User: The target is the mRNA interferase RelE/StbE from Alicyclobacillus.

Target sequence: MSDLIERLNQTLSEYGVEVRFSRRANQDFKSYGKGEKINILAMLTLQAKKGPLLKPDGNGTPLHKELAGFAKIKHKDLSLRIVYRPRQNNGRVIMEVIAIGPRDKDEVYRMAVRRLIEFFGEMDK

Starting minibinder: QKEKDKEIEEQFFKLMKKLKSLSIEEAIEALKEFAKKSDGDPITQFLILLLILMFLGKRMSKDEVIKLVKEVFPNGSKPAVEFVKGFFDEQ

The two are predicted to dock like this:
């Protein structure tokens, strides 16, 4: 499974983008079957191509309140949503994924909020 | 460039929906046609590879998928073939 993310990042490096999963987000990814994993990779790839920084600097749809600074990825034809924080570092953009979850009842956003303290401790080192 | 990126996303999802109802042979032809129009862009090639795995990976053997990938990406198919091998071996 980490091999899939490594190969995604090999593709994205040409565009100056890297995807980085938190521990919890990696657990989410691993919990999905191969078909869903492929959908997640496609969602991340498309977002990276469109520009992952928050609007208006990129195409990341911003979230608010506790998730200020984070973006969501969703599509009407997909059952999953992804929440990530874009970070710009030395001309590169890192998509720091905090949660992957079902679209039902905004569950993924509650997952992300619950993970914030751990996420910041992990990513802001 | 934004217009091209948006068009690629629209084409990706349009093809994804179409593939759900296609036979294996029809799916192969649709994927080859999309690949020809996409002019070798590495991200677009990766997206096509993901579609192959999503819709054909359960319906074809590993060797059949590798053969298809070599047909779809006749130049520089080695990274795609390695991805396919990793996908089939992952548990």
């Amino acid at each position: 499974m980490s091999d899939l993310i490594e190969r995604l990042n090999q593709t994205l490096s040409e565009y100056g983008v890297e995807v980085r999963f938190s521990r919890r987000a990696n657990q989410d990814f691993k919990s999905y079957g191969k078909g869903e994993k492929i959908n997640i990779l496609a969602m991340l790839t498309l977002q990276a191509k469109k520009g992952p920084l928050l609007k208006p600097d990129g195409n990341g749809t911003p979230l608010h309140k506790e998730l200020a600074g984070f973006a969501k990825i969703k599509h009407k034809d997909l059952s999953l949503r992804i929440v990530y924080r874009p970070r710009q570092n030395n001309g590169r953009v890192i998509m720091e994924v905090i949660a992957i979850g079902p679209r039902d009842k905004d569950e993924v956003y509650r997952m992300a909020v619950r993970r914030l303290i751990e996420f910041f401790g992990e990513m802001d080192k | 460039q934004k217009e091209k990126d948006k068009e690629i996303e629209e084409q990706f999802f349009k093809l994804m929906k179409k593939l759900k109802s296609l036979s294996i042979e029809e799916a192969i032809e649709a994927l080859k046609e999309f690949a020809k129009k996409s002019d070798g862009d590495p991200i677009t090639q990766f997206l096509i590879l993901l579609l192959i795995l999503m819709f054909l990976g359960k319906r074809m053997s590993k060797d059949e998928v590798i053969k298809l990938v070599k047909e779809v990406f006749p130049n520089g198919s080695k990274p795609a073939v390695e991805f396919v091998k990793g996908f089939f071996d992952e548990q």

All structures and outcomes here come from computed predictions, not from measurements.

The first round changes the binder by Phe12→Met/Pro42→Gly/Phe87→Leu. On the target, Phe12 rests against Ala42 and Leu46, Pro42 grazes Thr11, Glu14 and Tyr15, and Phe87 meets Lys34 and Ile38. What happens?

Reply: The combination is predicted to be strongly damaging, so the start remains the parent sequence. Met12 only brushes target Leu46, although Gly42 hydrogen-bonds through its backbone to target Tyr15 and Leu87 reaches target Leu4. Losing two aromatic rings may loosen the fit.

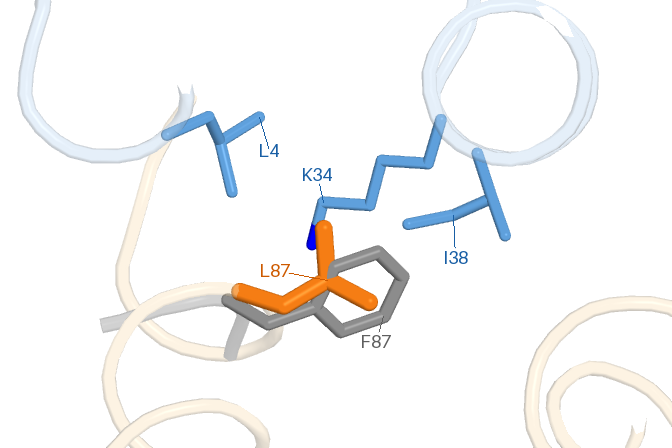
Phe87→Leu, with the old side chain gray, the new one orange, and target Leu4, Lys34 and Ile38 blue. Only one of the repeated predictions is pictured each time, with dashes for its possible hydrogen bonds; the description keeps to bonds found in a majority of the models.

User: What about Glu90→Arg? This loop glutamate touches target Met1 and has a backbone hydrogen bond with target Lys34.

Reply: That is predicted to be damaging. Arg90 loses both contacts and merely skims target Asp3. A positive charge may be unwelcome near the target's lysines.

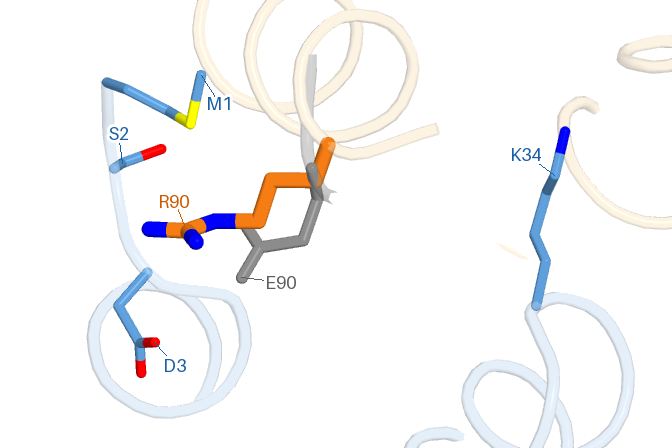
Glu90→Arg near target Met1, Asp3 and Lys34.

User: And Ile43→Tyr/Leu47→Gly/Phe83→Lys? Ile43 contacts target Leu12, Tyr15 and Lys49; Leu47 covers target Ala42, Thr45 and Leu46; Phe83 meets target Leu4 and Arg7.

Reply: This round is predicted to be severely damaging. No reliable binding arrangement emerges, plausibly because three hydrophobic contact sites are disrupted at once.

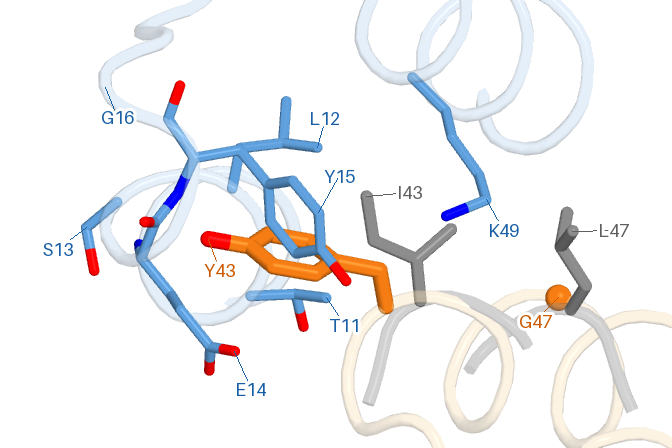
Ile43→Tyr/Leu47→Gly overlaid on the earlier pose, near target Leu12, Tyr15 and Lys49.

User: Binder Met54 lies against target Ile38. How does Met54→Asp fare?

Reply: It is predicted to be advantageous and enters the parent sequence. Asp54 still meets target Ile38, while binder Leu53 loses its packing there. These contacts do not explain the gain.

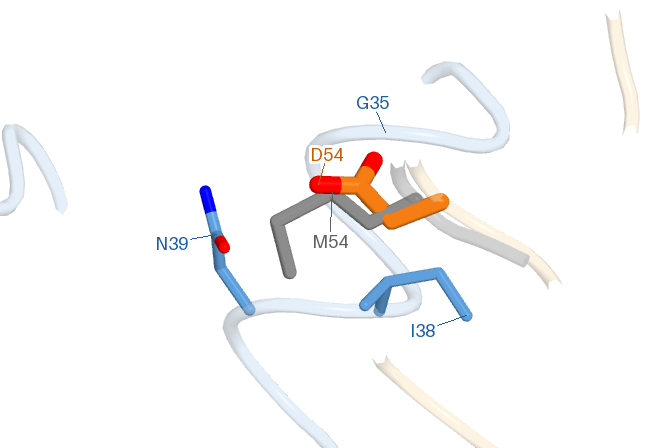
Met54→Asp beside target Gly35, Ile38 and Asn39.

User: Next is Pro42→Gln/Phe83→Leu/Phe87→Met. Pro42 now touches target Tyr15, and the phenylalanines together cover target Leu4, Arg7, Lys34 and Ile38.

Reply: Together they are predicted to be highly damaging. Gln42 hydrogen-bonds to target Glu14, but Leu83 trades target Leu4 for Asp3, and Met87 retains only target Leu4. Thinner hydrophobic coverage is a likely cause.

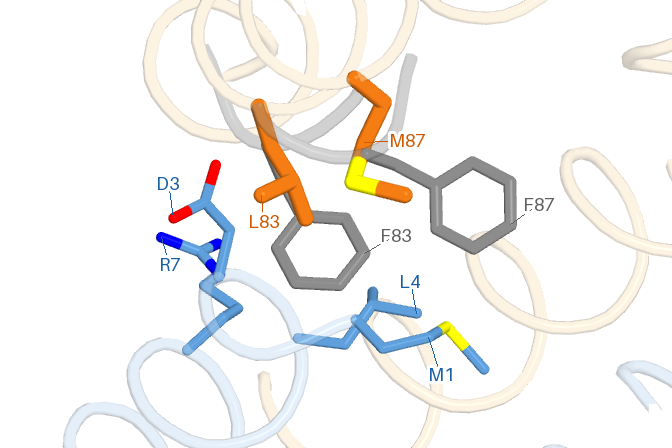
Phe83→Leu/Phe87→Met near target Asp3, Leu4 and Arg7, with the old binder overlaid on the new pose.

User: What does Glu90→Tyr do? Glu90 currently touches target Leu4 and keeps its backbone bond with target Lys34.

Reply: Tyrosine is predicted to be tolerated, leaving the parent sequence unchanged. It lies against target Leu4 and Lys37, perhaps offsetting the lost hydrogen bond.

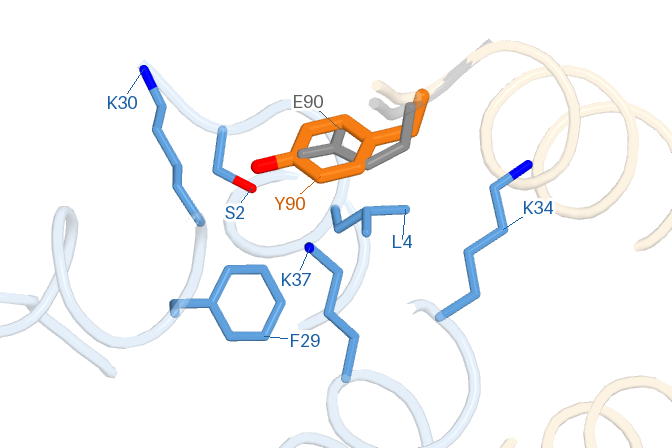
Glu90→Tyr among target Leu4, Lys34 and Lys37.

User: And Pro42→Arg, replacing the proline against target Tyr15?

Reply: This is predicted to be tolerated too, and is not kept. Arg42 makes a salt bridge with target Glu14 and a backbone hydrogen bond with target Tyr15. Binder Phe87 loses its backbone bond to target Lys34, so the effects may cancel.

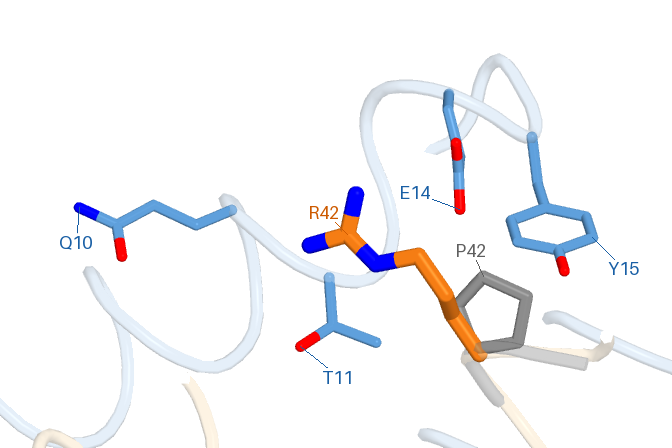
Pro42→Arg beside target Glu14 and Tyr15.

User: Consider Phe13→Leu/Phe83→Tyr/Glu90→Gln. Phe13 spans target Leu46, His75 and Leu78, Phe83 meets target Leu4 and Arg7, and Glu90 target Leu4 and Lys34.

Reply: The set is predicted to be very damaging. Leu13 keeps only target His75, Tyr83 preserves its contacts, and Gln90 switches to a hydrogen bond with target Asp3. Losing position 13's reach to two leucines may matter, though that change is not isolated.

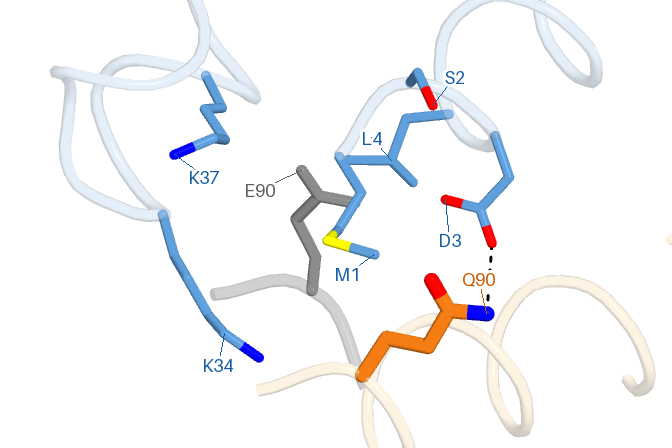
Glu90→Gln near target Asp3, Leu4 and Lys34.

User: Binder Gly86 sits in a helix, just grazing target Asp3. What about Gly86→Ala?

Reply: Alanine is predicted to be advantageous and joins Asp54 in the parent sequence. It makes only glancing contact with target Asp3, Leu4 and Arg7, so the benefit may come from its greater preference for helices.

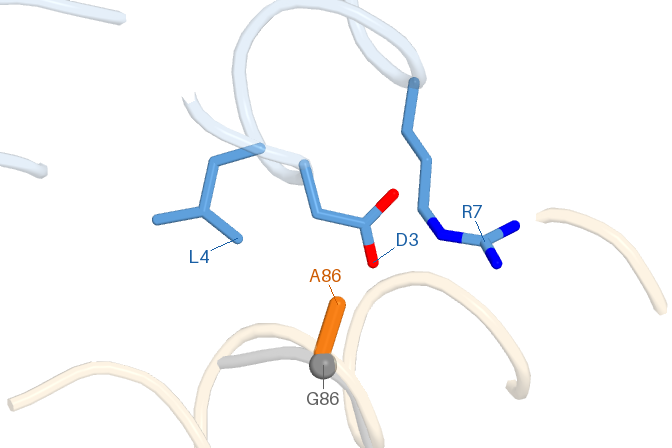
Gly86→Ala facing target Asp3, Leu4 and Arg7.

User: How about Leu53→Tyr, where the leucine scarcely reaches target Ile38?

Reply: The change is predicted to be strongly damaging. Tyr53 engages target Lys34 and Ile38, but binder Phe87 loses target Lys34, and binder Glu90 loses target Ser2 and Lys37. The larger ring may disturb its neighbours.

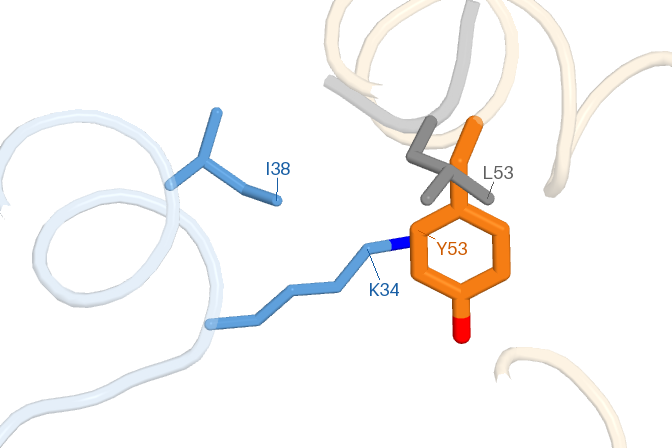
Leu53→Tyr beside target Lys34 and Ile38.

User: And Phe87→Leu alone? The ring sits against target Leu4, Lys34 and Ile38.

Reply: By itself it is predicted to be damaging. Leucine reaches the same residues, but probably fills the space between them less well than a broad ring.

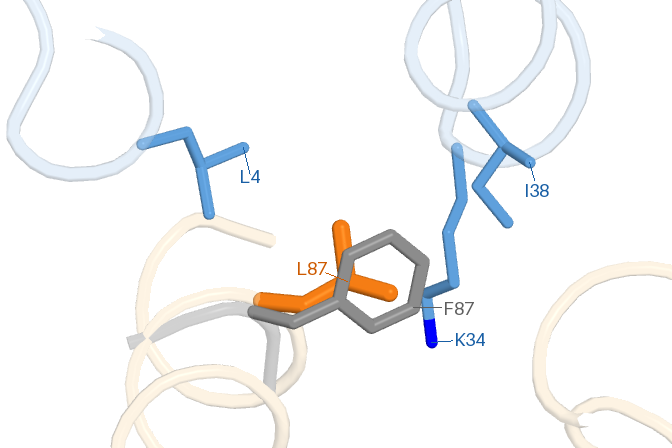
Phe87→Leu among target Leu4, Lys34 and Ile38.

User: What of Glu9→Leu/Phe12→Asn/Pro42→Ala? Glu9 touches target Leu46 and pairs with target Lys50, Phe12 meets target Ala42, and Pro42 target Glu14 and Tyr15.

Reply: These changes are predicted to be severely damaging. Leu9 cannot form the salt bridge, Asn12 has no stable contact, and Ala42 keeps only target Tyr15. Binder Lys17 also loses target Asp77. Lost charge pairing and lost packing could both contribute.

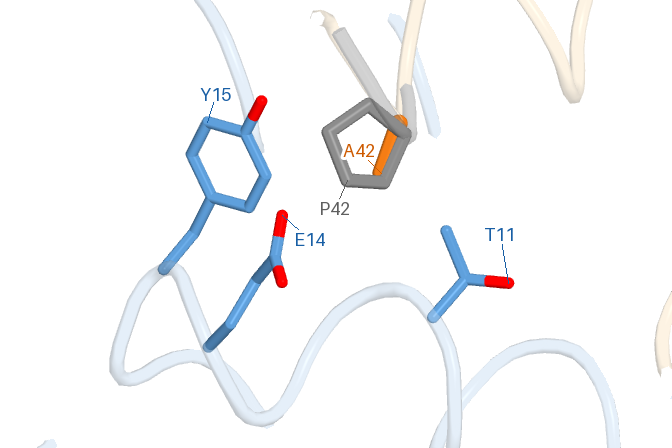
Pro42→Ala near target Thr11, Glu14 and Tyr15.

User: Phe83→Glu replaces the ring over target Leu4 and Arg7. What follows?

Reply: Glutamate is predicted to be highly damaging. It retains only target Arg7, and binder Phe87 comes away from target Leu4 and Ile38. This patch seems to need hydrophobic cover despite the nearby positive charge.

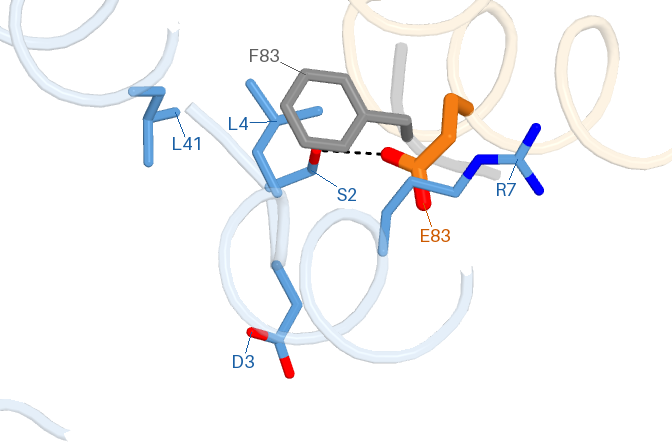
Phe83→Glu near target Leu4, Arg7 and Leu41.

User: And Lys2→Leu/Glu9→Asp/Phe46→Met? Lys2 has no consistent partner, Glu9 meets target Leu46 and Lys50, and Phe46 target Leu8 and Thr45.

Reply: The trio is predicted to be tolerated and is not carried forward. Asp9 preserves the salt bridge, Met46 covers target Leu8, Thr11 and Thr45, and Leu2 brushes target Asn59. The essential chemistry appears to survive.

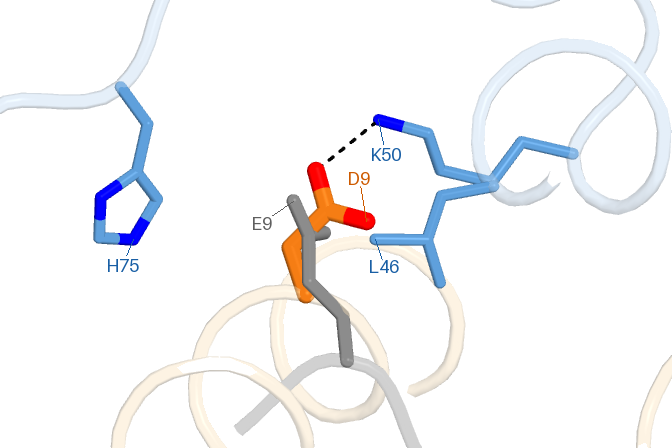
Glu9→Asp beside target Leu46, Lys50 and His75.

User: What about Phe13→Trp, at the ring touching target Leu46, His75 and Leu78?

Reply: Tryptophan is predicted to be tolerated, and the parent sequence stays. It keeps those partners and adds target Met43, possibly offset by binder Ile43 and Leu47 losing some packing.

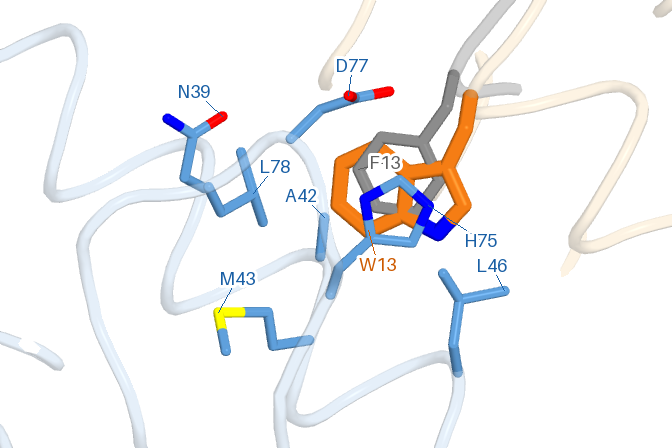
Phe13→Trp among target Met43, Leu46, His75 and Leu78.

User: Next comes Asp5→Gly/Ile8→Leu/Glu90→Asp. Asp5 touches target Lys49, which Ile8 only skims. Glu90 hydrogen-bonds to target Ser2 and meets target Leu4 and Lys37.

Reply: This round is predicted to be advantageous, and all three changes enter the parent sequence. Gly5 makes little contact, but Leu8 settles against target Leu46 and Lys49. Asp90 gains a salt bridge with target Lys37 and a backbone hydrogen bond with target Lys34. Either site could help, and no change can be credited alone.

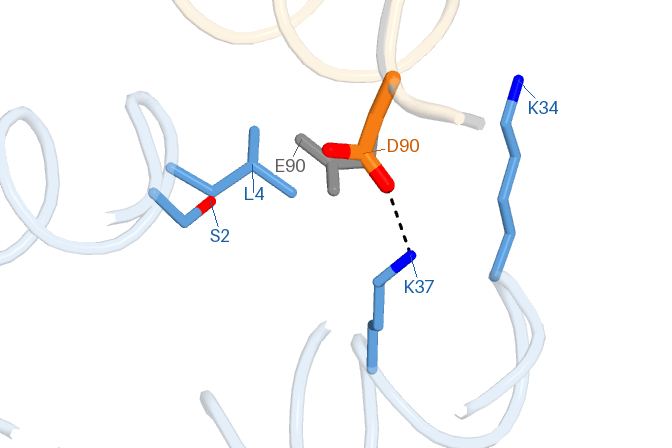
Glu90→Asp near target Ser2, Leu4, Lys34 and Lys37.

User: And Leu53→Phe? The leucine still only grazes target Ile38.

Reply: It is predicted to be strongly damaging. Phe53 gains no firm contact, while binder Phe87 and Phe88 lose backbone bonds to target Lys34. As with tyrosine, the added bulk may unsettle nearby residues.

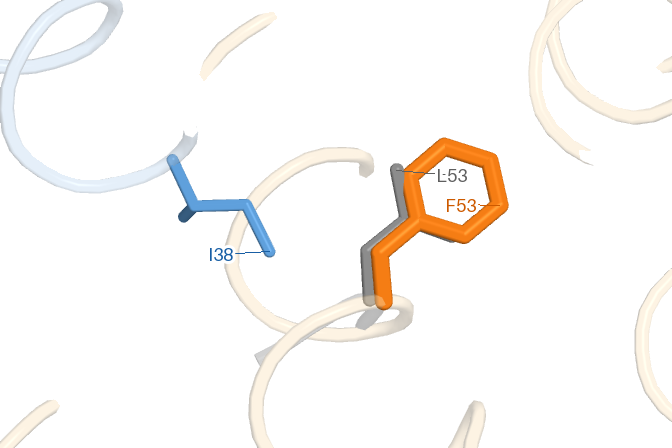
Leu53→Phe beside target Ile38.

User: Which design is best overall, and what does this target want?

Reply: The best carries Asp5→Gly/Ile8→Leu/Met54→Asp/Gly86→Ala/Glu90→Asp, which together are predicted to be strongly advantageous over the start.

Its sequence: QKEKGKELEEQFFKLMKKLKSLSIEEAIEALKEFAKKSDGDPITQFLILLLILDFLGKRMSKDEVIKLVKEVFPNGSKPAVEFVKAFFDDQ

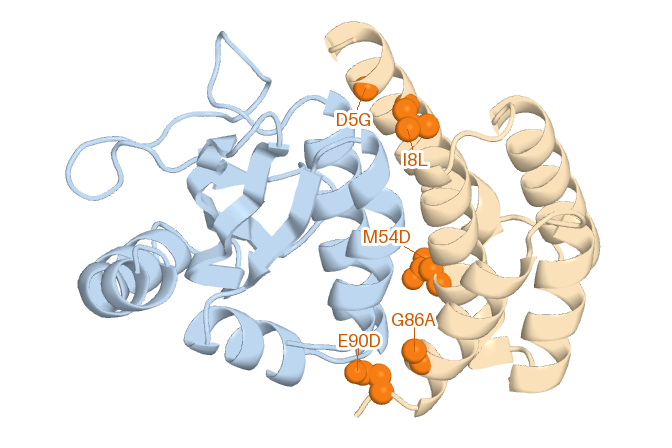
The final complex, with the target pale blue, the binder pale orange and the changed side chains as orange spheres.

The predictions favor broad hydrophobic coverage of the target's helices. Binder Phe83 and Phe87 have the clearest support, covering target Leu4, Arg7, Lys34 and Ile38. Combined changes suggest keeping large nonpolar side chains at binder positions 12, 13, 43 and 47, around target Ala42, Thr45 and Leu46. Tryptophan also fits at 13, and methionine appears acceptable at 46.

Around that core, the favored design pairs binder Glu9, Asp41 and Asp90 with target Lys50, Lys49 and Lys37, respectively, and binder Lys17 with target Asp77. Within the binder, the predictions also prefer aspartate to methionine at 54 and alanine to glycine at 86. They argue against aromatic rings at 53, glutamate at 83, leucine at 87 and arginine at 90.